Nanobody variants against a Pseudomonas winged helix-turn-helix protein

The starting design was a 118-residue nanobody (VHH) that could not be placed reliably on its target, a winged helix-turn-helix domain-containing protein from Pseudomonas. All structures and effects on binding described here were computed, and none was measured.

Target sequence: MTTTIQSSSSSAQRARLLARLQLGPIDTLTARRELNILMPAARIKELKERGNPISKQSISMTDEQGRTHHGIALYYLTQTGE

Starting design: EVQLVESGGGVVQPGGSLRLSCAASGFTISSYNLYWYRQAAGIERELIATIFNSGTIAYVDSVKGRFTISRDNSENTMYLQMNSLRAEDTGLYYCARSGGLLNGKMYWGQGTLVTVSS

The predicted pose of the binder on its target:
């Protein structure tokens, strides 16, 4: 049996999340599902502590089953205001 | 080259409606996440609506039920239908596309101005 050590450490999770934020906003559901991040809010807090300018919005999303999820956190890199 | 051009902004009374368009060129809109942002004078741009490449749609709470995002893949154009407009909706509205993996930042249009005043 061979077990590949996947980067589930907080440091690896922060790196994946920050790289993904460069491409655009991401919600907590997608971060858990696609980036394998169990606690996205904790990783966002750590990234903000490290100087990354990240904004949070509350959104509603409608899934493929037609269910609407309210109060979902959406994170994105803050652009400089004008 | 990637371009996004917004149109449809204007002056309307409270309770009025406007439809914004975001014409895209240089990429296929169904392959990327697309966003509407707005910016009032003196504050940061804020996200208001997203249509994911999958077709999943998300809205921030302040516009949910009043704004509808959509896209027309045959015209390579995204839309924002804005109903029940309020004074606080006044601002410059931008469409945006998600960035690429390498050195990618989001791509932005120039913006179209929406003014809601009595």

Residues were numbered sequentially along each chain, not by an antibody scheme. Every edit was in the binder, whose three variable loops are called CDR1, CDR2 and CDR3. Each variant was built on the best design so far and compared with it.

1. N33D/F52Y/K105P left the modelled interaction about the same. The edits added an acid to CDR1, put a hydroxyl on an aromatic ring in CDR2 and replaced a CDR3 lysine with proline. The binder's position was uncertain both before and after, so no contacts could be assigned, and the starting design was retained.

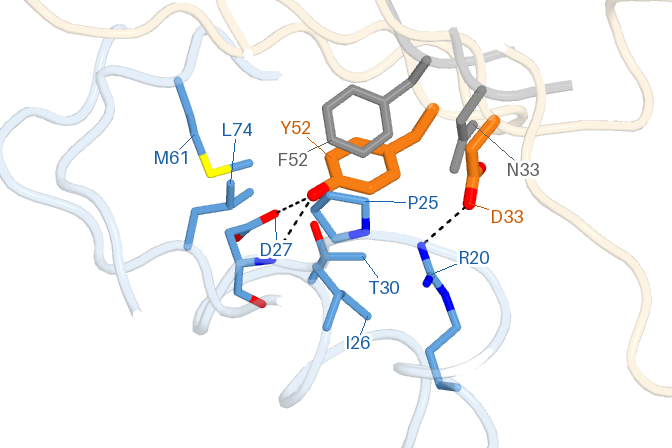
Binder edits F52Y and N33D, with old side chains in gray, new ones in orange and target residues, including Arg20, Pro25, Thr30 and Met61, in blue. These views use one predicted model apiece and draw its polar contacts as dashes; only those that persist from model to model count as bonds in the text.

2. Y59W came out level with the starting design in the prediction. The original CDR2 tyrosine had no dependable placement, whereas Trp59 made a backbone-to-backbone hydrogen bond with target Ser60 and rested against Ser60, Thr62 and Thr68. These contacts brought no clear predicted advantage, and the edit was not kept.

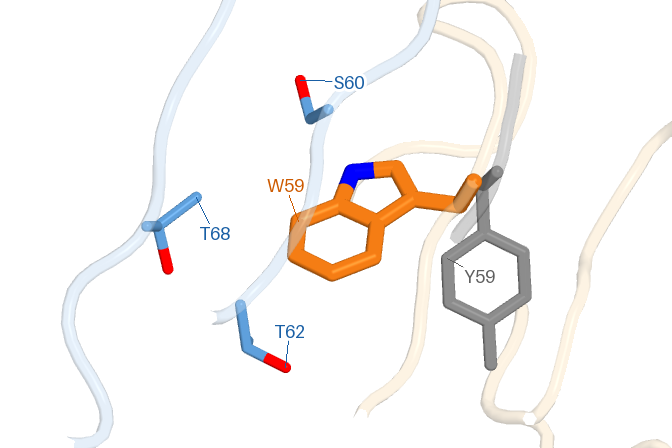
Binder edit Y59W with target Ser60, Thr62 and Thr68.

3. With A58R/G99R/L102K, the modelled interaction got weaker. Three long, positively charged side chains entered CDR2 and CDR3 together. Neither design settled into a reliable position, so contacts could not explain the loss, and no single edit could be blamed.

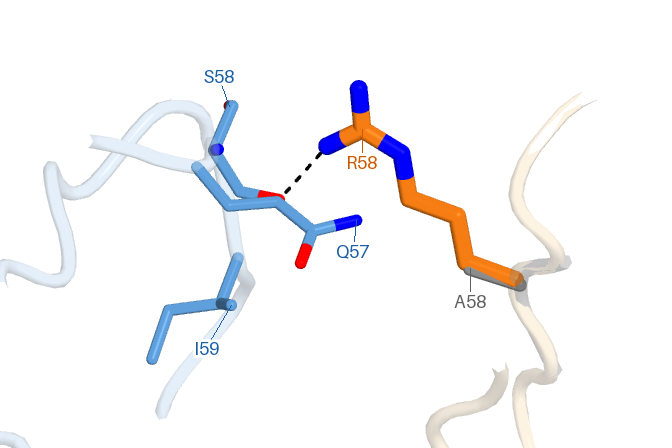
A58R with target Gln57, Ser58 and Ile59, the old binder superimposed on the new pose.

4. L101I made no appreciable difference to the prediction. The edit moved the branch point of a hydrophobic CDR3 side chain. Leu101 could not be located with confidence, and Ile101 made no consistent contact with the target. Leucine was retained.

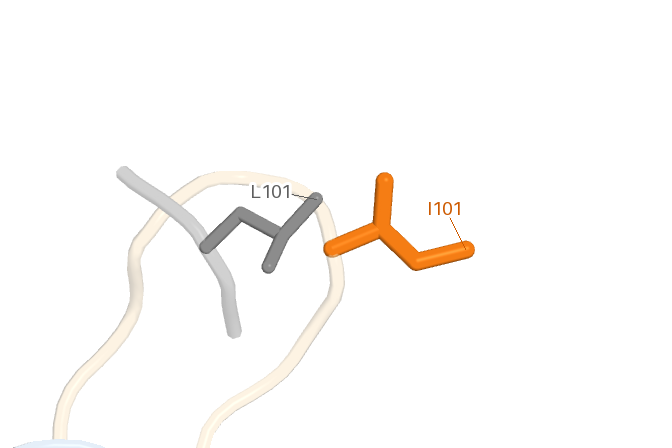
L101I, with the old binder superimposed on the new pose and no target residue near enough to draw.

5. After G104A, the modelled interaction was essentially unchanged. The CDR3 glycine had no trustworthy placement, and the alanine, larger by a methyl group, only grazed target Gln22 and Leu23 at the end of a helix. The edit was set aside.

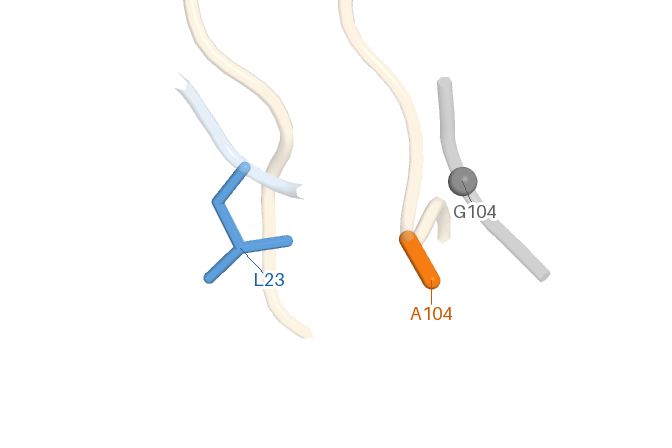
Binder edit G104A with target Leu23.

6. Y35F/A58Y/G104Y came out behind in the prediction. It removed a hydroxyl in CDR1 and put large aromatic rings at two small positions in CDR2 and CDR3. The variant's placement was uncertain, like that of the starting design, which left the cause unresolved.

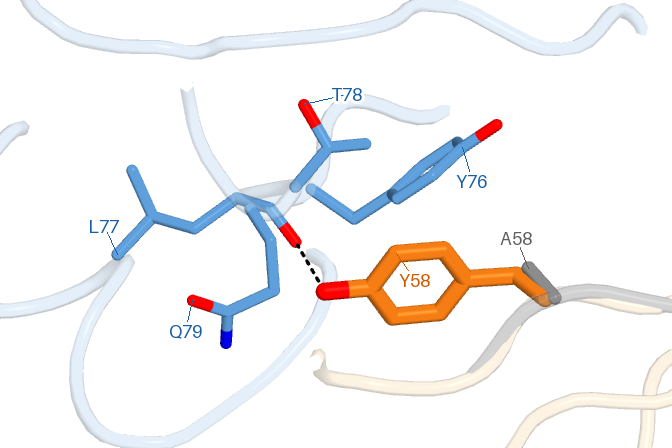
A58Y with target Tyr76, Leu77, Thr78 and Gln79, the old binder superimposed on the new pose.

7. Y59K/G99Y/L101Y was on a par with the starting design in the prediction. No earlier contacts were available for comparison. In the variant, Lys59 bonded to the backbone of target Ser60 through its own backbone, as Trp59 had. In CDR3, Tyr99 found no lasting partner and Tyr101 only brushed target Leu23. None of the edits was kept.

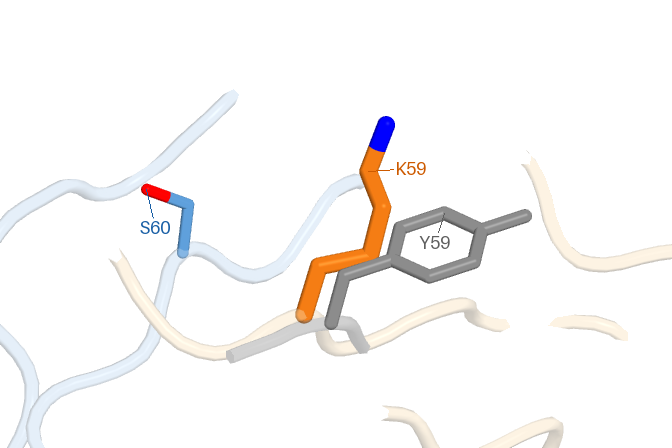
Binder edit Y59K with target Ser60.

8. S31D/N33D/S98N came out ahead in the prediction and became the best design so far. The previously unsettled binder now had a defined position, although the edited residues hardly touched the target. Asp31 and Asp33 in CDR1 made no steady contact, and Asn98 in CDR3 just reached target Leu23. Direct contacts therefore did not explain the gain, and all three edits were carried forward together.

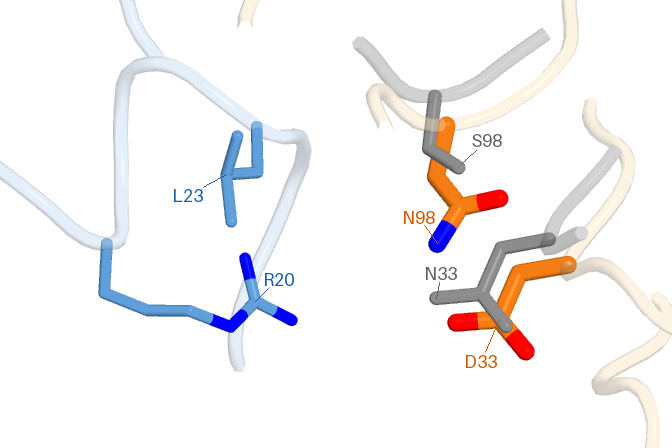
Binder edits S98N and N33D with target Arg20 and Leu23.

9. The reversion D33N made the modelled interaction weaker. Asp33 had no regular partner, while Asn33 lightly touched target Arg20. Elsewhere, binder Glu46 lost its hydrogen bond to target Gln57, and binder Glu44 came to rest against target Thr80. Since aspartate and asparagine are nearly the same size, the negative charge probably mattered, perhaps through longer-range attraction to Arg20. Asp33 was retained.

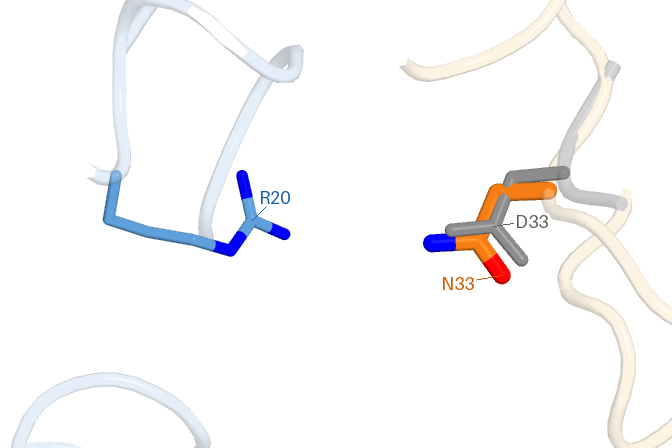
Binder edit D33N with target Arg20.

10. T56I fell behind the best design so far in the prediction. Thr56 in CDR2 had skimmed target Met61, Thr62 and Asp63, whereas isoleucine skimmed only Thr62. A small hydroxyl-bearing residue may have suited this largely polar end of the target strand better than a hydrocarbon did, though such faint contacts were thin evidence.

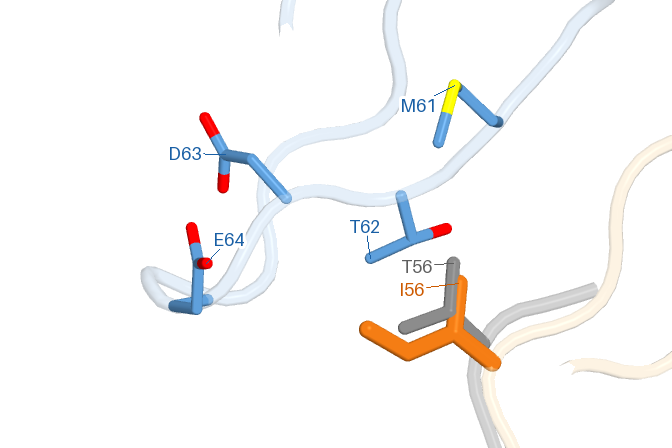
Binder edit T56I with target Met61, Thr62, Asp63 and Glu64.

11. With I57H, the modelled interaction got much weaker. Ile57 in CDR2 had formed a backbone-to-backbone hydrogen bond with target Thr62, and with histidine the binder could no longer be placed reliably. Histidine has the same backbone groups, so the effect was presumably indirect. Beta-branched residues such as isoleucine favor an extended chain, which may have held this segment in shape for pairing with the target strand.

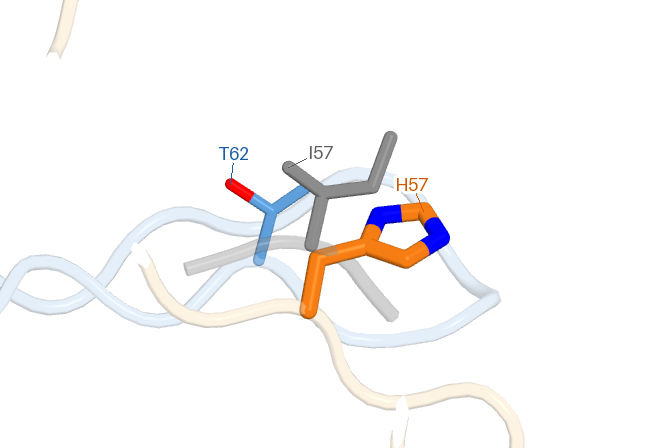
Binder edit I57H with target Thr62.

12. M106Q neither gained nor lost appreciable ground in the prediction. Met106 in CDR3 had lain against target loop residues Gly24 and Pro25, while glutamine, similar in length but polar, kept only the Gly24 contact. Packing against Pro25 from this position thus seemed dispensable. Methionine stayed in the design.

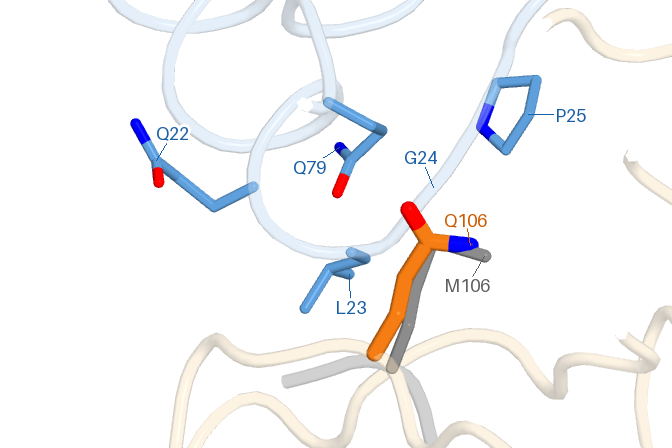
Binder edit M106Q with target Gln22, Leu23, Gly24, Pro25 and Gln79.

13. N98S strengthened the modelled interaction and was carried forward. It restored the starting serine in CDR3, which, like asparagine, made only glancing contact with target Leu23. Binder Leu47 also stopped packing against target Pro25, so the contacts offered no evident reason for the gain. The result suggested that variant 8 had advanced despite S98N.

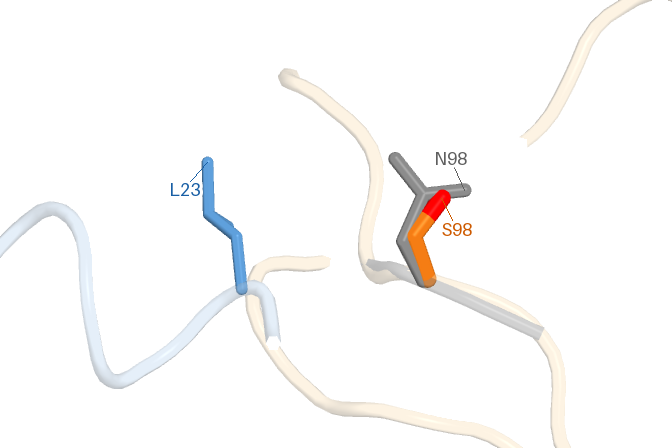
Binder edit N98S with target Leu23.

14. Y59N moved ahead in the prediction, giving a new best design so far. Asparagine kept the main-chain hydrogen bond that tyrosine had made with target Ser60. In the binder's framework, Leu47 regained its contact with target Pro25, and Asp61 packed against target Ile59 and hydrogen-bonded to Ser60. The smaller side chain may have let its neighbors settle differently, but whether those contacts caused the gain was unclear.

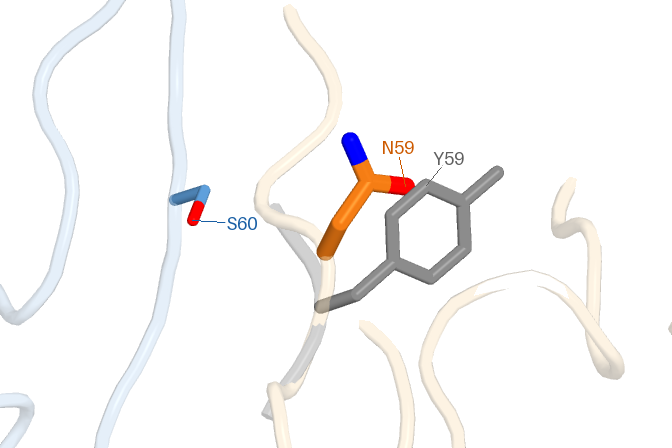
Binder edit Y59N with target Ser60.

15. D33W came out far behind in the prediction. Asp33 had by now lain just within reach of target Arg20, and with tryptophan the complex lost its defined arrangement. As with D33N, a negative charge was removed. The larger loss here suggested that the bulky ring was also hard to accommodate.

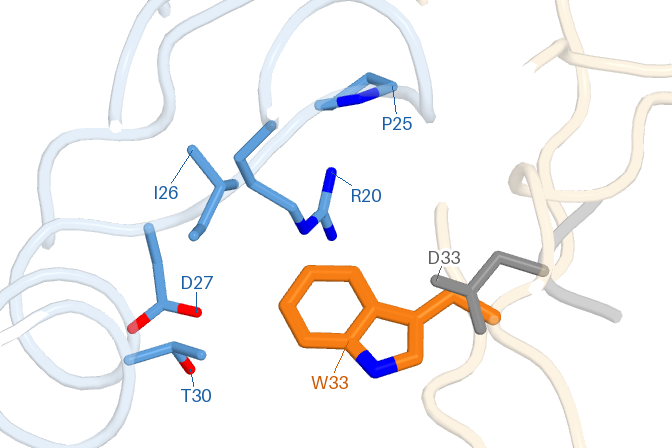
Binder edit D33W with target Arg20, Pro25, Ile26, Asp27 and Thr30.

16. With F52R/N59Y/G100M, the modelled interaction got stronger, and all three edits were kept. Phe52 in CDR2 had packed against target Met61. Arg52 instead engaged a target helix, forming a hydrogen bond to Thr30 and a salt bridge with Glu34, although it also lay near the like charge of Arg33. Tyr59 preserved the backbone bond to target Ser60, and Met100 in CDR3, like glycine, only grazed target Leu23. Binder Lys64 gained packing against Ser60, while the Leu47 and Asp61 contacts acquired in variant 14 disappeared. The polar contacts of Arg52 were a plausible source of the gain, but no variant isolated that edit.

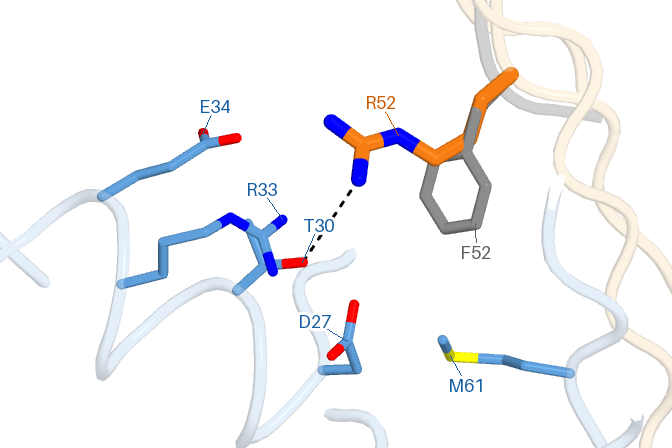
Binder edit F52R with target Asp27, Thr30, Arg33, Glu34 and Met61.

17. G104D left the prediction about where it was. Glycine and aspartate both made only marginal contact with target Gln22 and Leu23. Together with G104A, this suggested a peripheral CDR3 position that tolerated a small side chain, charged or not. Glycine was retained.

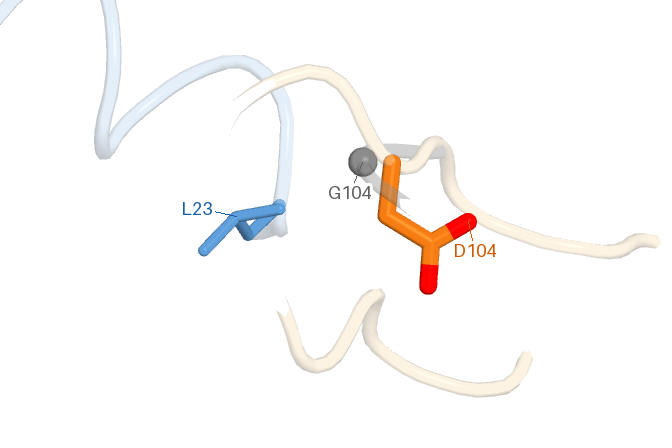
Binder edit G104D with target Leu23.

18. A58R greatly weakened the modelled interaction. The methyl group of Ala58 in CDR2 had nestled against hydrophobic target residues Ile59 and Met61, and the arginine variant had no dependable placement. A long, charged side chain probably could not fit there without disturbing the backbone bonds on either side. Variants 3 and 6 had also enlarged this residue and fallen behind, though alongside other edits.

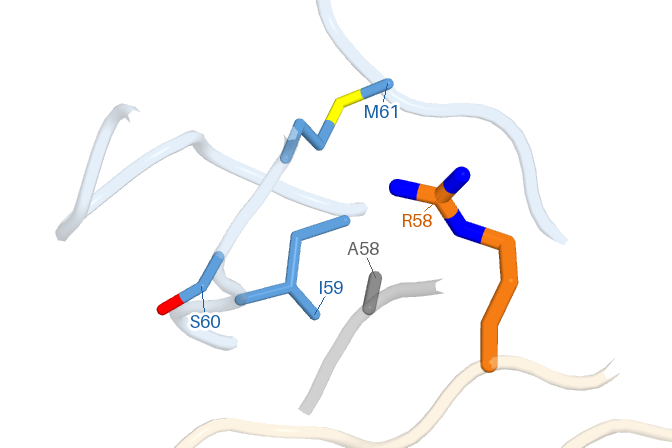
Binder edit A58R with target Ile59, Ser60 and Met61.

19. Y59R came out behind in the prediction. The backbone bond to target Ser60 survived, but binder Lys64 lost its hydrogen bond and packing with Ser60, and binder Gln39 lost its bond to the backbone of target Thr80. Binder Leu47 and Asp61 regained contacts with target Pro25 and Ser60, respectively, without making up the difference. One possible cause was repulsion between the new arginine and Lys64.

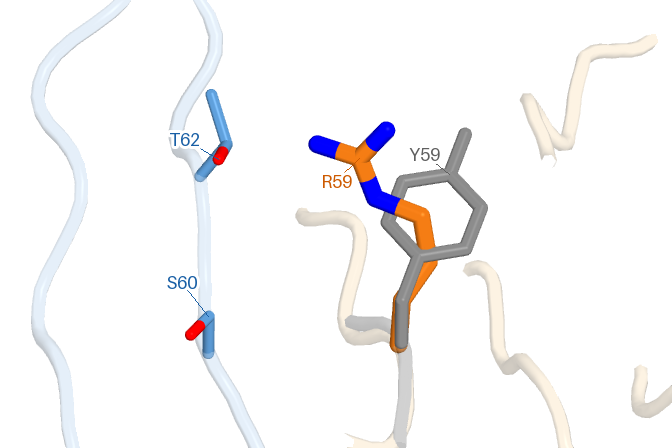
Binder edit Y59R with target Ser60 and Thr62.

The best design overall was variant 16, which differed from the start by S31D/N33D/F52R/G100M. It came out far ahead of the starting design in the prediction, and its interface was modelled with confidence.

Final design: EVQLVESGGGVVQPGGSLRLSCAASGFTISDYDLYWYRQAAGIERELIATIRNSGTIAYVDSVKGRFTISRDNSENTMYLQMNSLRAEDTGLYYCARSGMLLNGKMYWGQGTLVTVSS

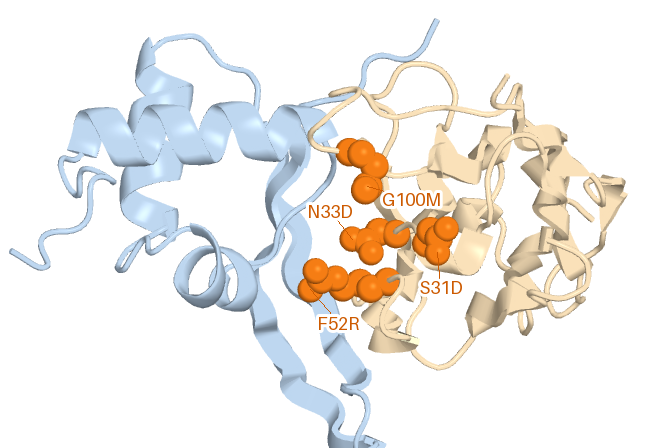
The whole final complex, with the target in pale blue, the binder in pale orange and side chains that differ from the start as orange spheres.

Taken together, the predictions favored a binder that paired its backbone with a target strand, through bonds from binder Ile57, Tyr59 and Asp61 to target Thr62, Ser60 and Ser58, respectively. The framework supplied much of the remaining interface, although it was never varied. Binder Tyr37 and Leu47 packed against target Tyr76, Glu46 bonded to target Gln57, Lys64 to target Ser60 and His70, and Gln39 and Arg45 held the target loop at Thr80 and Gln79. Binder Tyr35, Gly99 and Met106 covered the target from Leu23 to Pro25.

Among side chains, the predictions favored threonine at binder position 56, a strand-forming isoleucine at 57, a small alanine at 58 and an acid at 33, near target Arg20. At binder position 59, the single edits placed asparagine ahead of tyrosine, and tyrosine ahead of arginine. Arginine at 52, facing target Thr30 and Glu34, was supported only in combination with other edits, and single edits at CDR3 positions 101, 104 and 106 changed little. The changes most clearly to avoid, given their large predicted losses, were tryptophan at 33, histidine at 57 and arginine at 58.